The binder covered a surface of the bacterial RNA-binding protein KhpA where helices, a loop and a strand brought hydrophobic side chains close to lysines and arginines.

Target sequence: MEQLITTIAKAIVDHPDEVKVNREEKKGEIVYTLSVHQDDIGKVIGKQGRIAKAIRTVVYAAASGKSMRVTLKIND

Starting antibody Fv: VH: EVKLEESGGGLVQPGGSMKLSCAASGFTFSSNTMDWVRQSPEKGLEWVAEIEKTKKGIAIHYAESVKGRFTVSRDDSKSSVYLQMNSLRAEDTGIYYCSGTAFLYWGQGTLVTVSA VL: QVVLTQSPGIMSASPGEKVTITCSASSSVDNMYWFQQKPGTSPKLWIYSTSLYASGVPARFRGSGSGTSYSLTISRMEAEDAATYYCQQQDQLPRTFGGGTKLEIK

Modelled complex:
Amino acid sequence: MEQLITTIAKAIVDHPDEVKVNREEKKGEIVYTLSVHQDDIGKVIGKQGRIAKAIRTVVYAAASGKSMRVTLKIND
Amino acid sequence: EVKLEESGGGLVQPGGSMKLSCAASGFTFSSNTMDWVRQSPEKGLEWVAEIEKTKKGIAIHYAESVKGRFTVSRDDSKSSVYLQMNSLRAEDTGIYYCSGTAFLYWGQGTLVTVSA
Amino acid sequence: QVVLTQSPGIMSASPGEKVTITCSASSSVDNMYWFQQKPGTSPKLWIYSTSLYASGVPARFRGSGSGTSYSLTISRMEAEDAATYYCQQQDQLPRTFGGGTKLEIK
């Protein structure tokens, strides 16, 4: 999962070497923290939506088994 | 900590002019799209303008309701965005927010009242 | 421009009740964004790109939808969830917001 999120983000951002993904699992919740260069934050959450849509697709496929909430955090 | 602070709002007569400022800190200002969004009881949230610095230069877009009357600009050395508003109308009344990084960051807003 | 119509405009919910707020787009968009606003404060980006969640968003919140039909659901209403919720599209210029849904606690 983390590897797929990383691959998607690296394909689009201007600073792929700054992309990091951390996973934490808590009761009923999986938290992925995506860190990108500050100049790339807008591309991740941004107006064209390509990274966010791709990440959503991958994360939902992995979480399709149950009512798990996924949170994306941006390192600001 | 990211901080956006709007200023310059107040009372103005129809047909008048006003300039809003937004001072930014805590993020890389020169690489981010900045937006102006206004809020009124009648129209709710309304996007007004965006200004983005790209490799090819500055890209600017306006809502149709403000084209020709409002001008957005930025000063990267001061980490600031401005909104020059001319030919103001009663329907321009509202709280004006500065927003950054795909609407992730918001200032507290500054009130603009256009009334005779 | 893409017109976003939210429903309902105002609603009340008791603690523990399931809440669903809808956002209908006049033409297809790839993503929907949701903002939470409490009185006297600025809007907060709450849900990115349909179903990715900002920091601090409780697990009871879910976003879903595609095309012209999107929703925000709270599985079990809590008092702190009382706020106005706005949907937004960023796919096309002009960027547009829905009219808002004021959610009150009973």

All structures and binding effects described here were inferred by computation, not observed in experiments. Binder residues are marked HC (heavy chain) or LC (light chain), and unmarked residues are the target's. Numbering is sequential along each chain rather than by an antibody scheme.

## Design 1: LC p.Asp30Asn

LC Asp30, in CDR-L1, formed a salt bridge with Lys53. Changing it to asparagine kept the predicted grip as it was. The neutral amide only grazed Gln48 and Lys53, but a new hydrogen bond from LC Asn31 to the Gly49 backbone may have compensated.

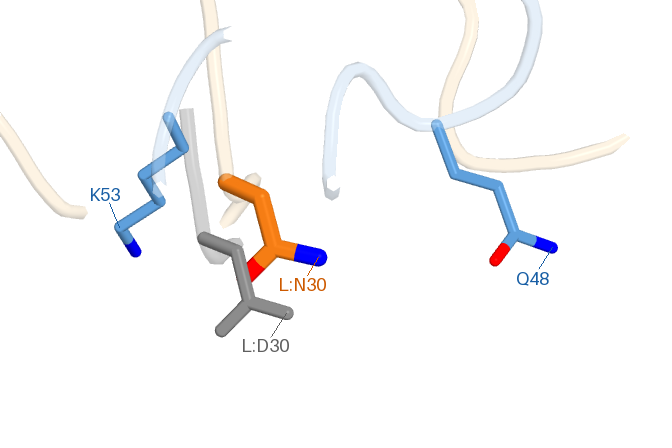
LC p.Asp30Asn near Gln48 and Lys53, with the old side chain gray, the new one orange and target residues blue. Here and below, any dashes link polar atoms that lie close in one sampled model; the text counts only contacts that most of the models share.

## Design 2: LC p.Tyr48Phe

The framework residue LC Tyr48 rested against Ile45. Removing its hydroxyl had a favorable effect on predicted binding, and this design became the running best. Phenylalanine contacted Val44, Ile45 and Leu72, a hydrophobic patch that probably suited a wholly nonpolar ring.

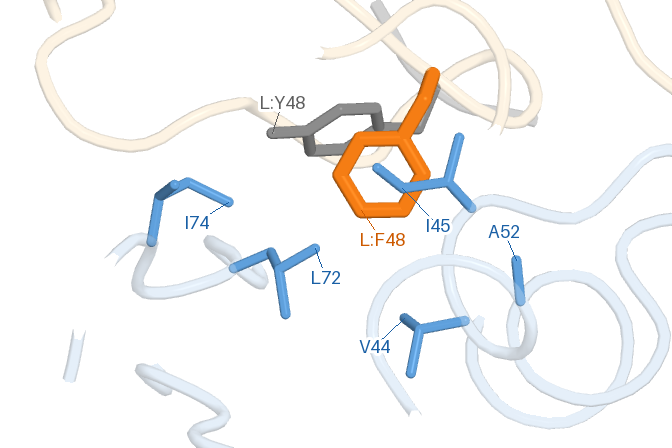
LC p.Tyr48Phe among Val44, Ile45, Ala52, Leu72 and Ile74.

## Design 3: LC p.Ser51Ile

LC Ser51, in CDR-L2, scarcely reached Arg56. Judged against the running best, isoleucine conferred improved predicted binding and was carried forward. It lay against Arg56, Val59 and Tyr60, likely burying helix surface that serine was too small to cover.

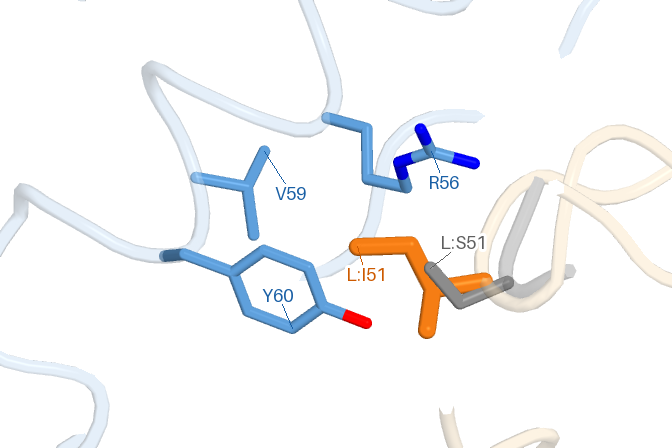
LC p.Ser51Ile beside Arg56, Val59 and Tyr60.

## Design 4: LC p.Tyr33Asp

LC Tyr33, in CDR-L1, hydrogen-bonded to the backbone of Ile45 and Gly46. Aspartate tightened the modelled grip and was kept. It made no lasting target contact, although LC Asp30 exchanged a backbone hydrogen bond to Arg56 for a salt bridge. Extra negative charge may have suited this basic region, but the contacts did not fully explain the gain.

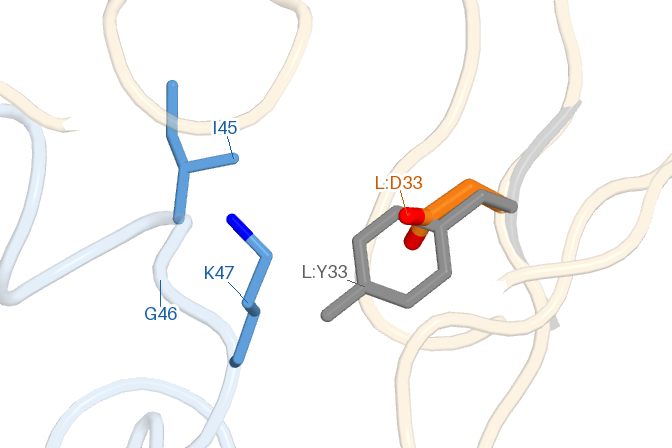
LC p.Tyr33Asp with Ile45, Gly46 and Lys47.

## Design 5: LC p.Ala54Ile

LC Ala54, in CDR-L2, brushed Thr71 and Leu72. The computed effect of isoleucine on binding was favorable, and the edit joined the running best. The larger side chain reached Ile74, plausibly extending the hydrophobic contact. Elsewhere, HC Glu52 gained a salt bridge with Lys47, while LC Ser55 lost a hydrogen bond to the Ile74 backbone.

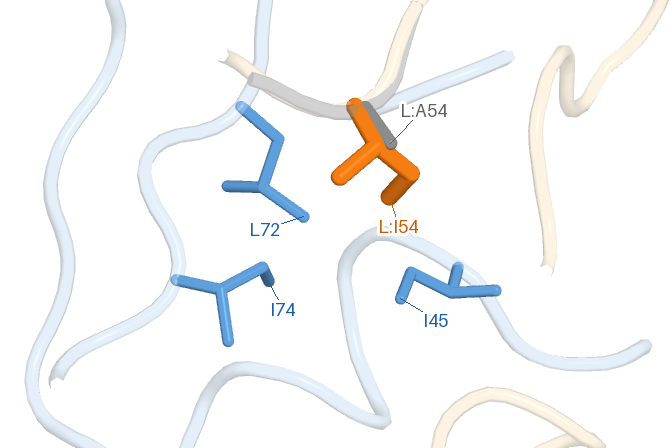
LC p.Ala54Ile near Ile45, Leu72 and Ile74.

## Design 6: HC p.Leu104Ala

HC Leu104, in CDR-H3, leaned on Ile45 and Ile74. Alanine conferred no appreciable change in predicted binding, so the running best stood. Both contacts faded, but HC Tyr105 settled against Ile74, perhaps making up the difference.

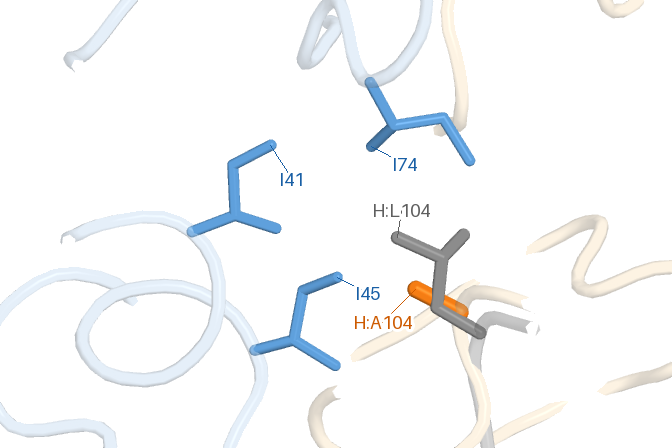
HC p.Leu104Ala with Ile41, Ile45 and Ile74.

## Design 7: HC p.Phe27Gln

HC Phe27, in CDR-H1, lay against Gln38. Glutamine left the expected grip much as it was and was not adopted. It preserved that contact, while neighboring hydrogen bonds to Gln38 and Asp39 disappeared, suggesting that this edge contributed little.

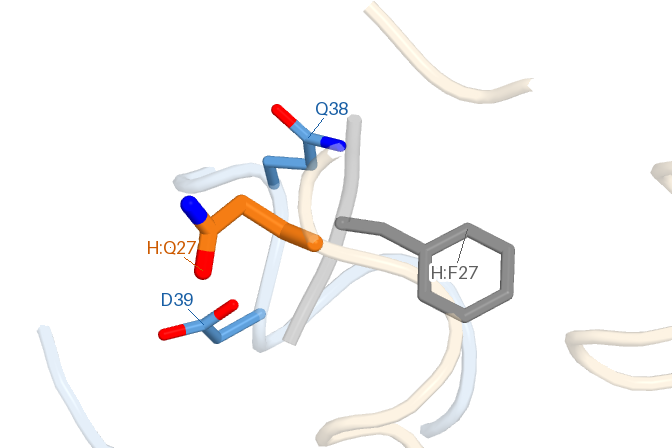
HC p.Phe27Gln beside Gln38 and Asp39.

## Design 8: HC p.Phe27Gly

This edit removed the HC Phe27 side chain that met Gln38. The effect on computed binding was essentially null, and phenylalanine stayed. Glycine hardly reached Gln38, and HC Gly26 lost its backbone hydrogen bond there, so both interactions appeared dispensable.

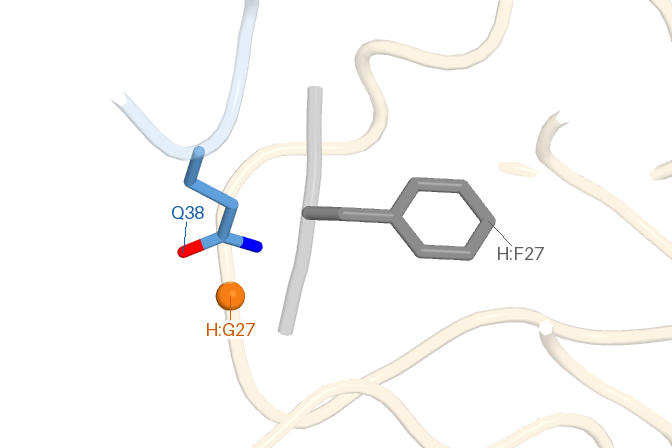
HC p.Phe27Gly near Gln38.

## Design 9: LC p.Phe48Met

LC Phe48 sat against Val44, Ile45 and Leu72. Compared with the running best, methionine conferred diminished predicted binding and was dropped. It retained Ile45 and Leu72 but lost Val44. A flexible chain probably filled this patch less well than a flat ring.

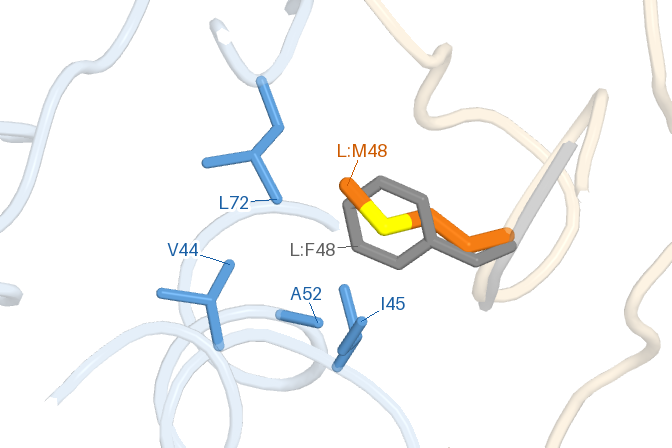
LC p.Phe48Met among Val44, Ile45, Ala52 and Leu72.

## Design 10: LC p.Ser49Gln

LC Ser49, in CDR-L2, hydrogen-bonded to Arg56. Glutamine loosened the predicted grip, so serine remained. The new residue still bonded to Arg56 and also touched Ala52, leaving the loss unexplained by contacts. Fitting a longer polar chain here may have carried a cost.

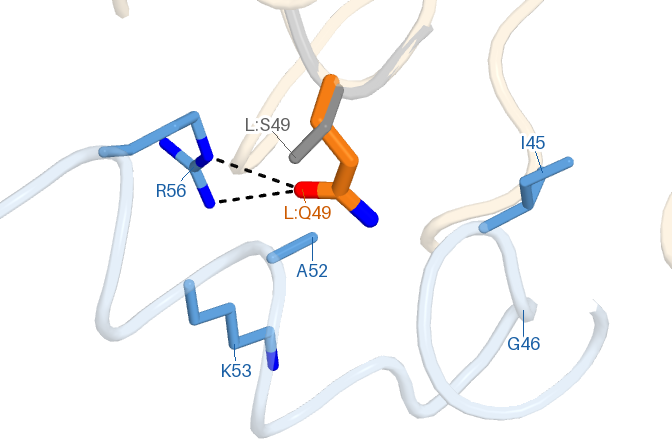
LC p.Ser49Gln with Ile45, Gly46, Ala52, Lys53 and Arg56.

## Design 11: LC p.Asp30Phe

LC Asp30 by now formed salt bridges with Lys53 and Arg56. Phenylalanine was unfavorable for modelled binding and was set aside. The ring merely skimmed Arg56, and both bridges vanished, as did that between HC Glu52 and Lys47. Asparagine had been tolerated earlier, so either a polar residue sufficed or the charge mattered more once Arg56 was paired with it.

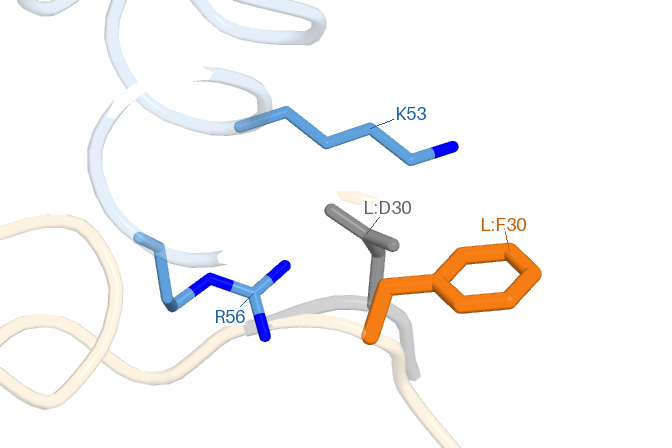
LC p.Asp30Phe beside Lys53 and Arg56.

## Design 12: HC p.Tyr105Val

HC Tyr105, in CDR-H3, made glancing contact with Gln38, Ile41 and Ile74. Against the running best, valine conferred no clear change in predicted binding and was not retained. It had no persistent target contact, consistent with a peripheral position.

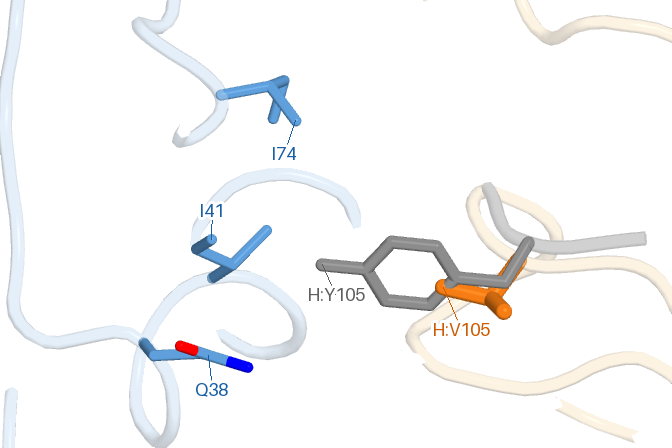
HC p.Tyr105Val with Gln38, Ile41 and Ile74.

## Design 13: LC p.Ile51Ser

LC Ile51 covered Arg56, Val59 and Tyr60. Restoring serine loosened the computed grip, and isoleucine stayed. Serine lost Val59 and only brushed the other two, while LC Asp30 lost its bridge to Arg56. This reversal supported the inference that hydrophobic bulk helped here.

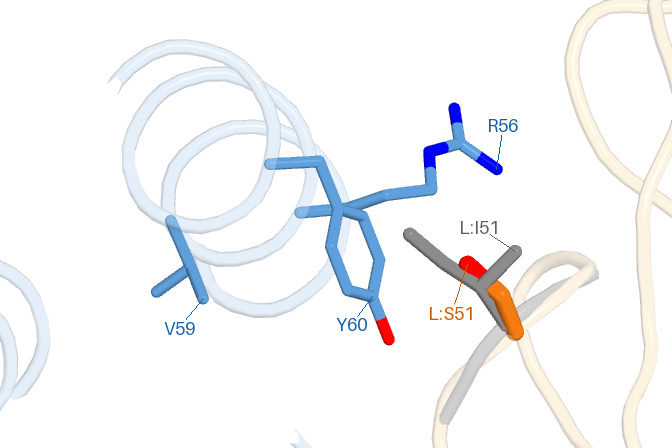
LC p.Ile51Ser near Arg56, Val59 and Tyr60.

## Design 14: HC p.Phe27Ser

HC Phe27, still resting on Gln38, was changed to serine. The predicted effect on binding was about null, leaving the running best in place. Serine held no stable target contact, again suggesting that the ring added little.

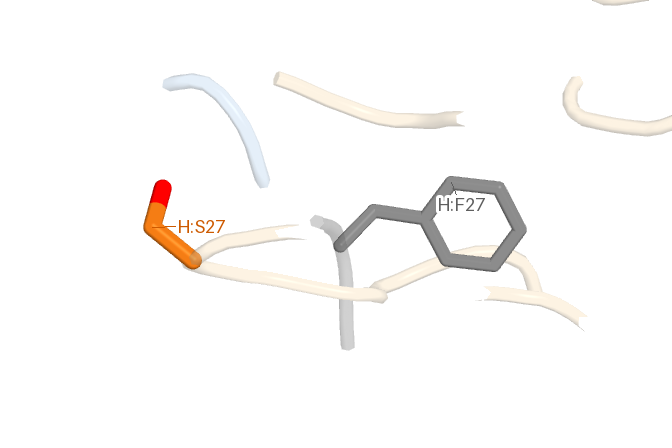
HC p.Phe27Ser, with the old binder overlaid on the new pose and no target residue near enough to draw.

## Design 15: HC p.Leu104Gln

HC Leu104 offered Ile45 and Ile74 a nonpolar surface. Glutamine gave about the same expected binding as the running best and was not taken forward. It touched both isoleucines, and HC Tyr105 gained contact with Ile74 and a hydrogen bond to Gln38. The position apparently did not require a hydrophobic residue.

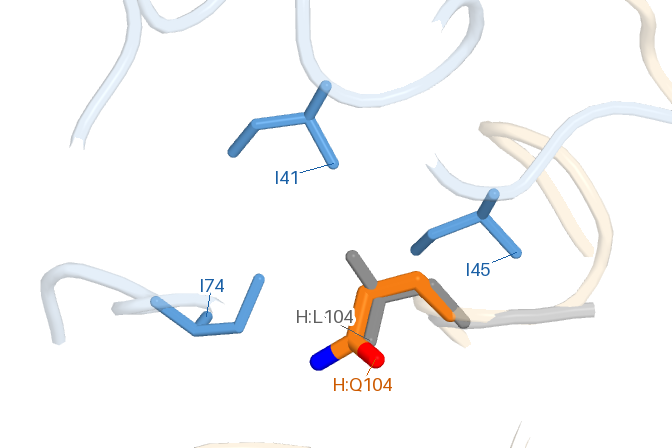
HC p.Leu104Gln beside Ile41, Ile45 and Ile74.

## Design 16: LC p.Leu52Phe

LC Leu52, in CDR-L2, nestled among Ala52, Ile55 and Val70. Phenylalanine loosened the modelled grip and was discarded. The ring kept those partners and added Arg56, so lost contacts did not explain the result. It may have been too bulky for the space between helix and strand.

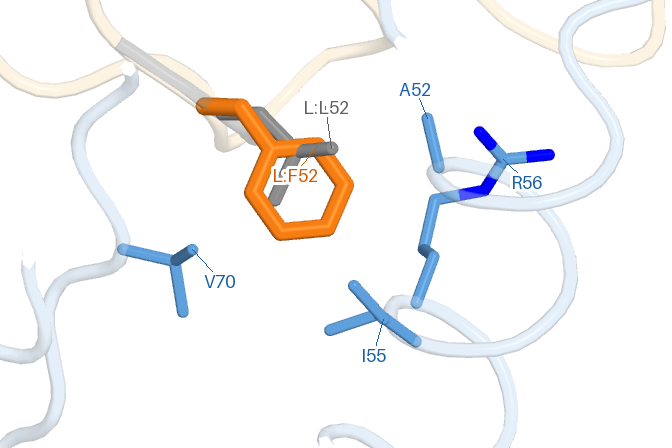
LC p.Leu52Phe among Ala52, Ile55, Arg56 and Val70.

## Design 17: HC p.Leu104Phe

HC Leu104, against Ile45 and Ile74, was changed to phenylalanine. The effect on predicted binding was unfavorable, and leucine remained. The ring additionally reached Ile41, but LC Ile54 lost Ile74. Salt bridges from HC Glu52 to Lys47 and LC Asp30 to Lys53 also broke, although HC Asp35 gained one with Lys47. Since alanine and glutamine had been tolerated, excess bulk was the likely problem.

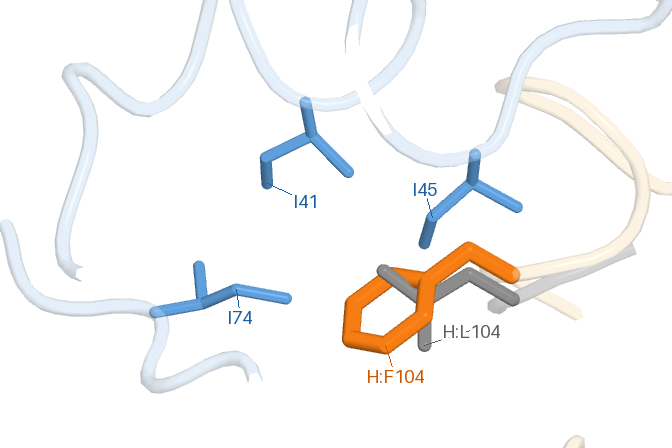
HC p.Leu104Phe near Ile41, Ile45 and Ile74.

## The overall best

Design 5, carrying LC p.Tyr33Asp + p.Tyr48Phe + p.Ser51Ile + p.Ala54Ile, finished best. It was predicted to bind far better than the start, with a confidently modelled interface.

Final sequence: VH: EVKLEESGGGLVQPGGSMKLSCAASGFTFSSNTMDWVRQSPEKGLEWVAEIEKTKKGIAIHYAESVKGRFTVSRDDSKSSVYLQMNSLRAEDTGIYYCSGTAFLYWGQGTLVTVSA VL: QVVLTQSPGIMSASPGEKVTITCSASSSVDNMDWFQQKPGTSPKLWIFSTILYISGVPARFRGSGSGTSYSLTISRMEAEDAATYYCQQQDQLPRTFGGGTKLEIK

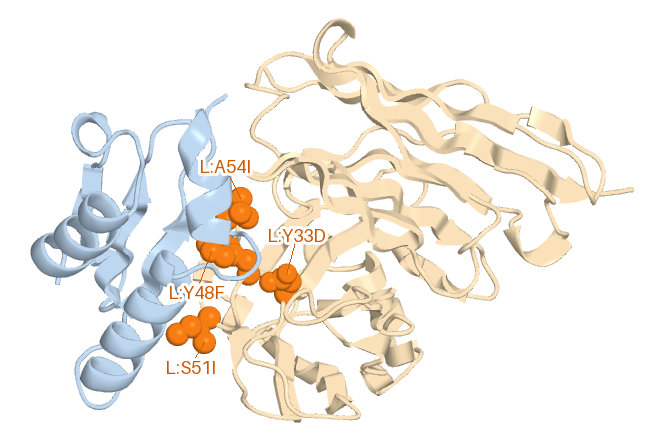
The final complex, with the target pale blue, the binder pale orange and side chains that differ from the start as orange spheres.

## What this target wanted

The predictions favored a hydrophobic core in and around CDR-L2: LC Phe48 on Val44, Ile45 and Leu72; LC Ile51 on Arg56, Val59 and Tyr60; LC Leu52 among Ala52, Ile55 and Val70; and LC Ile54 on Ile74. LC Tyr53 and LC Ser55 added backbone hydrogen bonds along the target's strand, though neither was edited.

Around that core, the models favored a small hydrogen-bonding residue at LC position 49, a polar or acidic one at LC position 30, and aspartate over tyrosine at LC position 33. HC Glu50 and HC Glu52, also untested, paired with Lys47. HC positions 27 and 105 tolerated every replacement tried.

The predictions argued against phenylalanine at LC positions 30 and 52 or HC position 104, and against LC Met48, LC Gln49 and LC Ser51. Matching each side chain to its space appeared to matter more than touching additional target residues.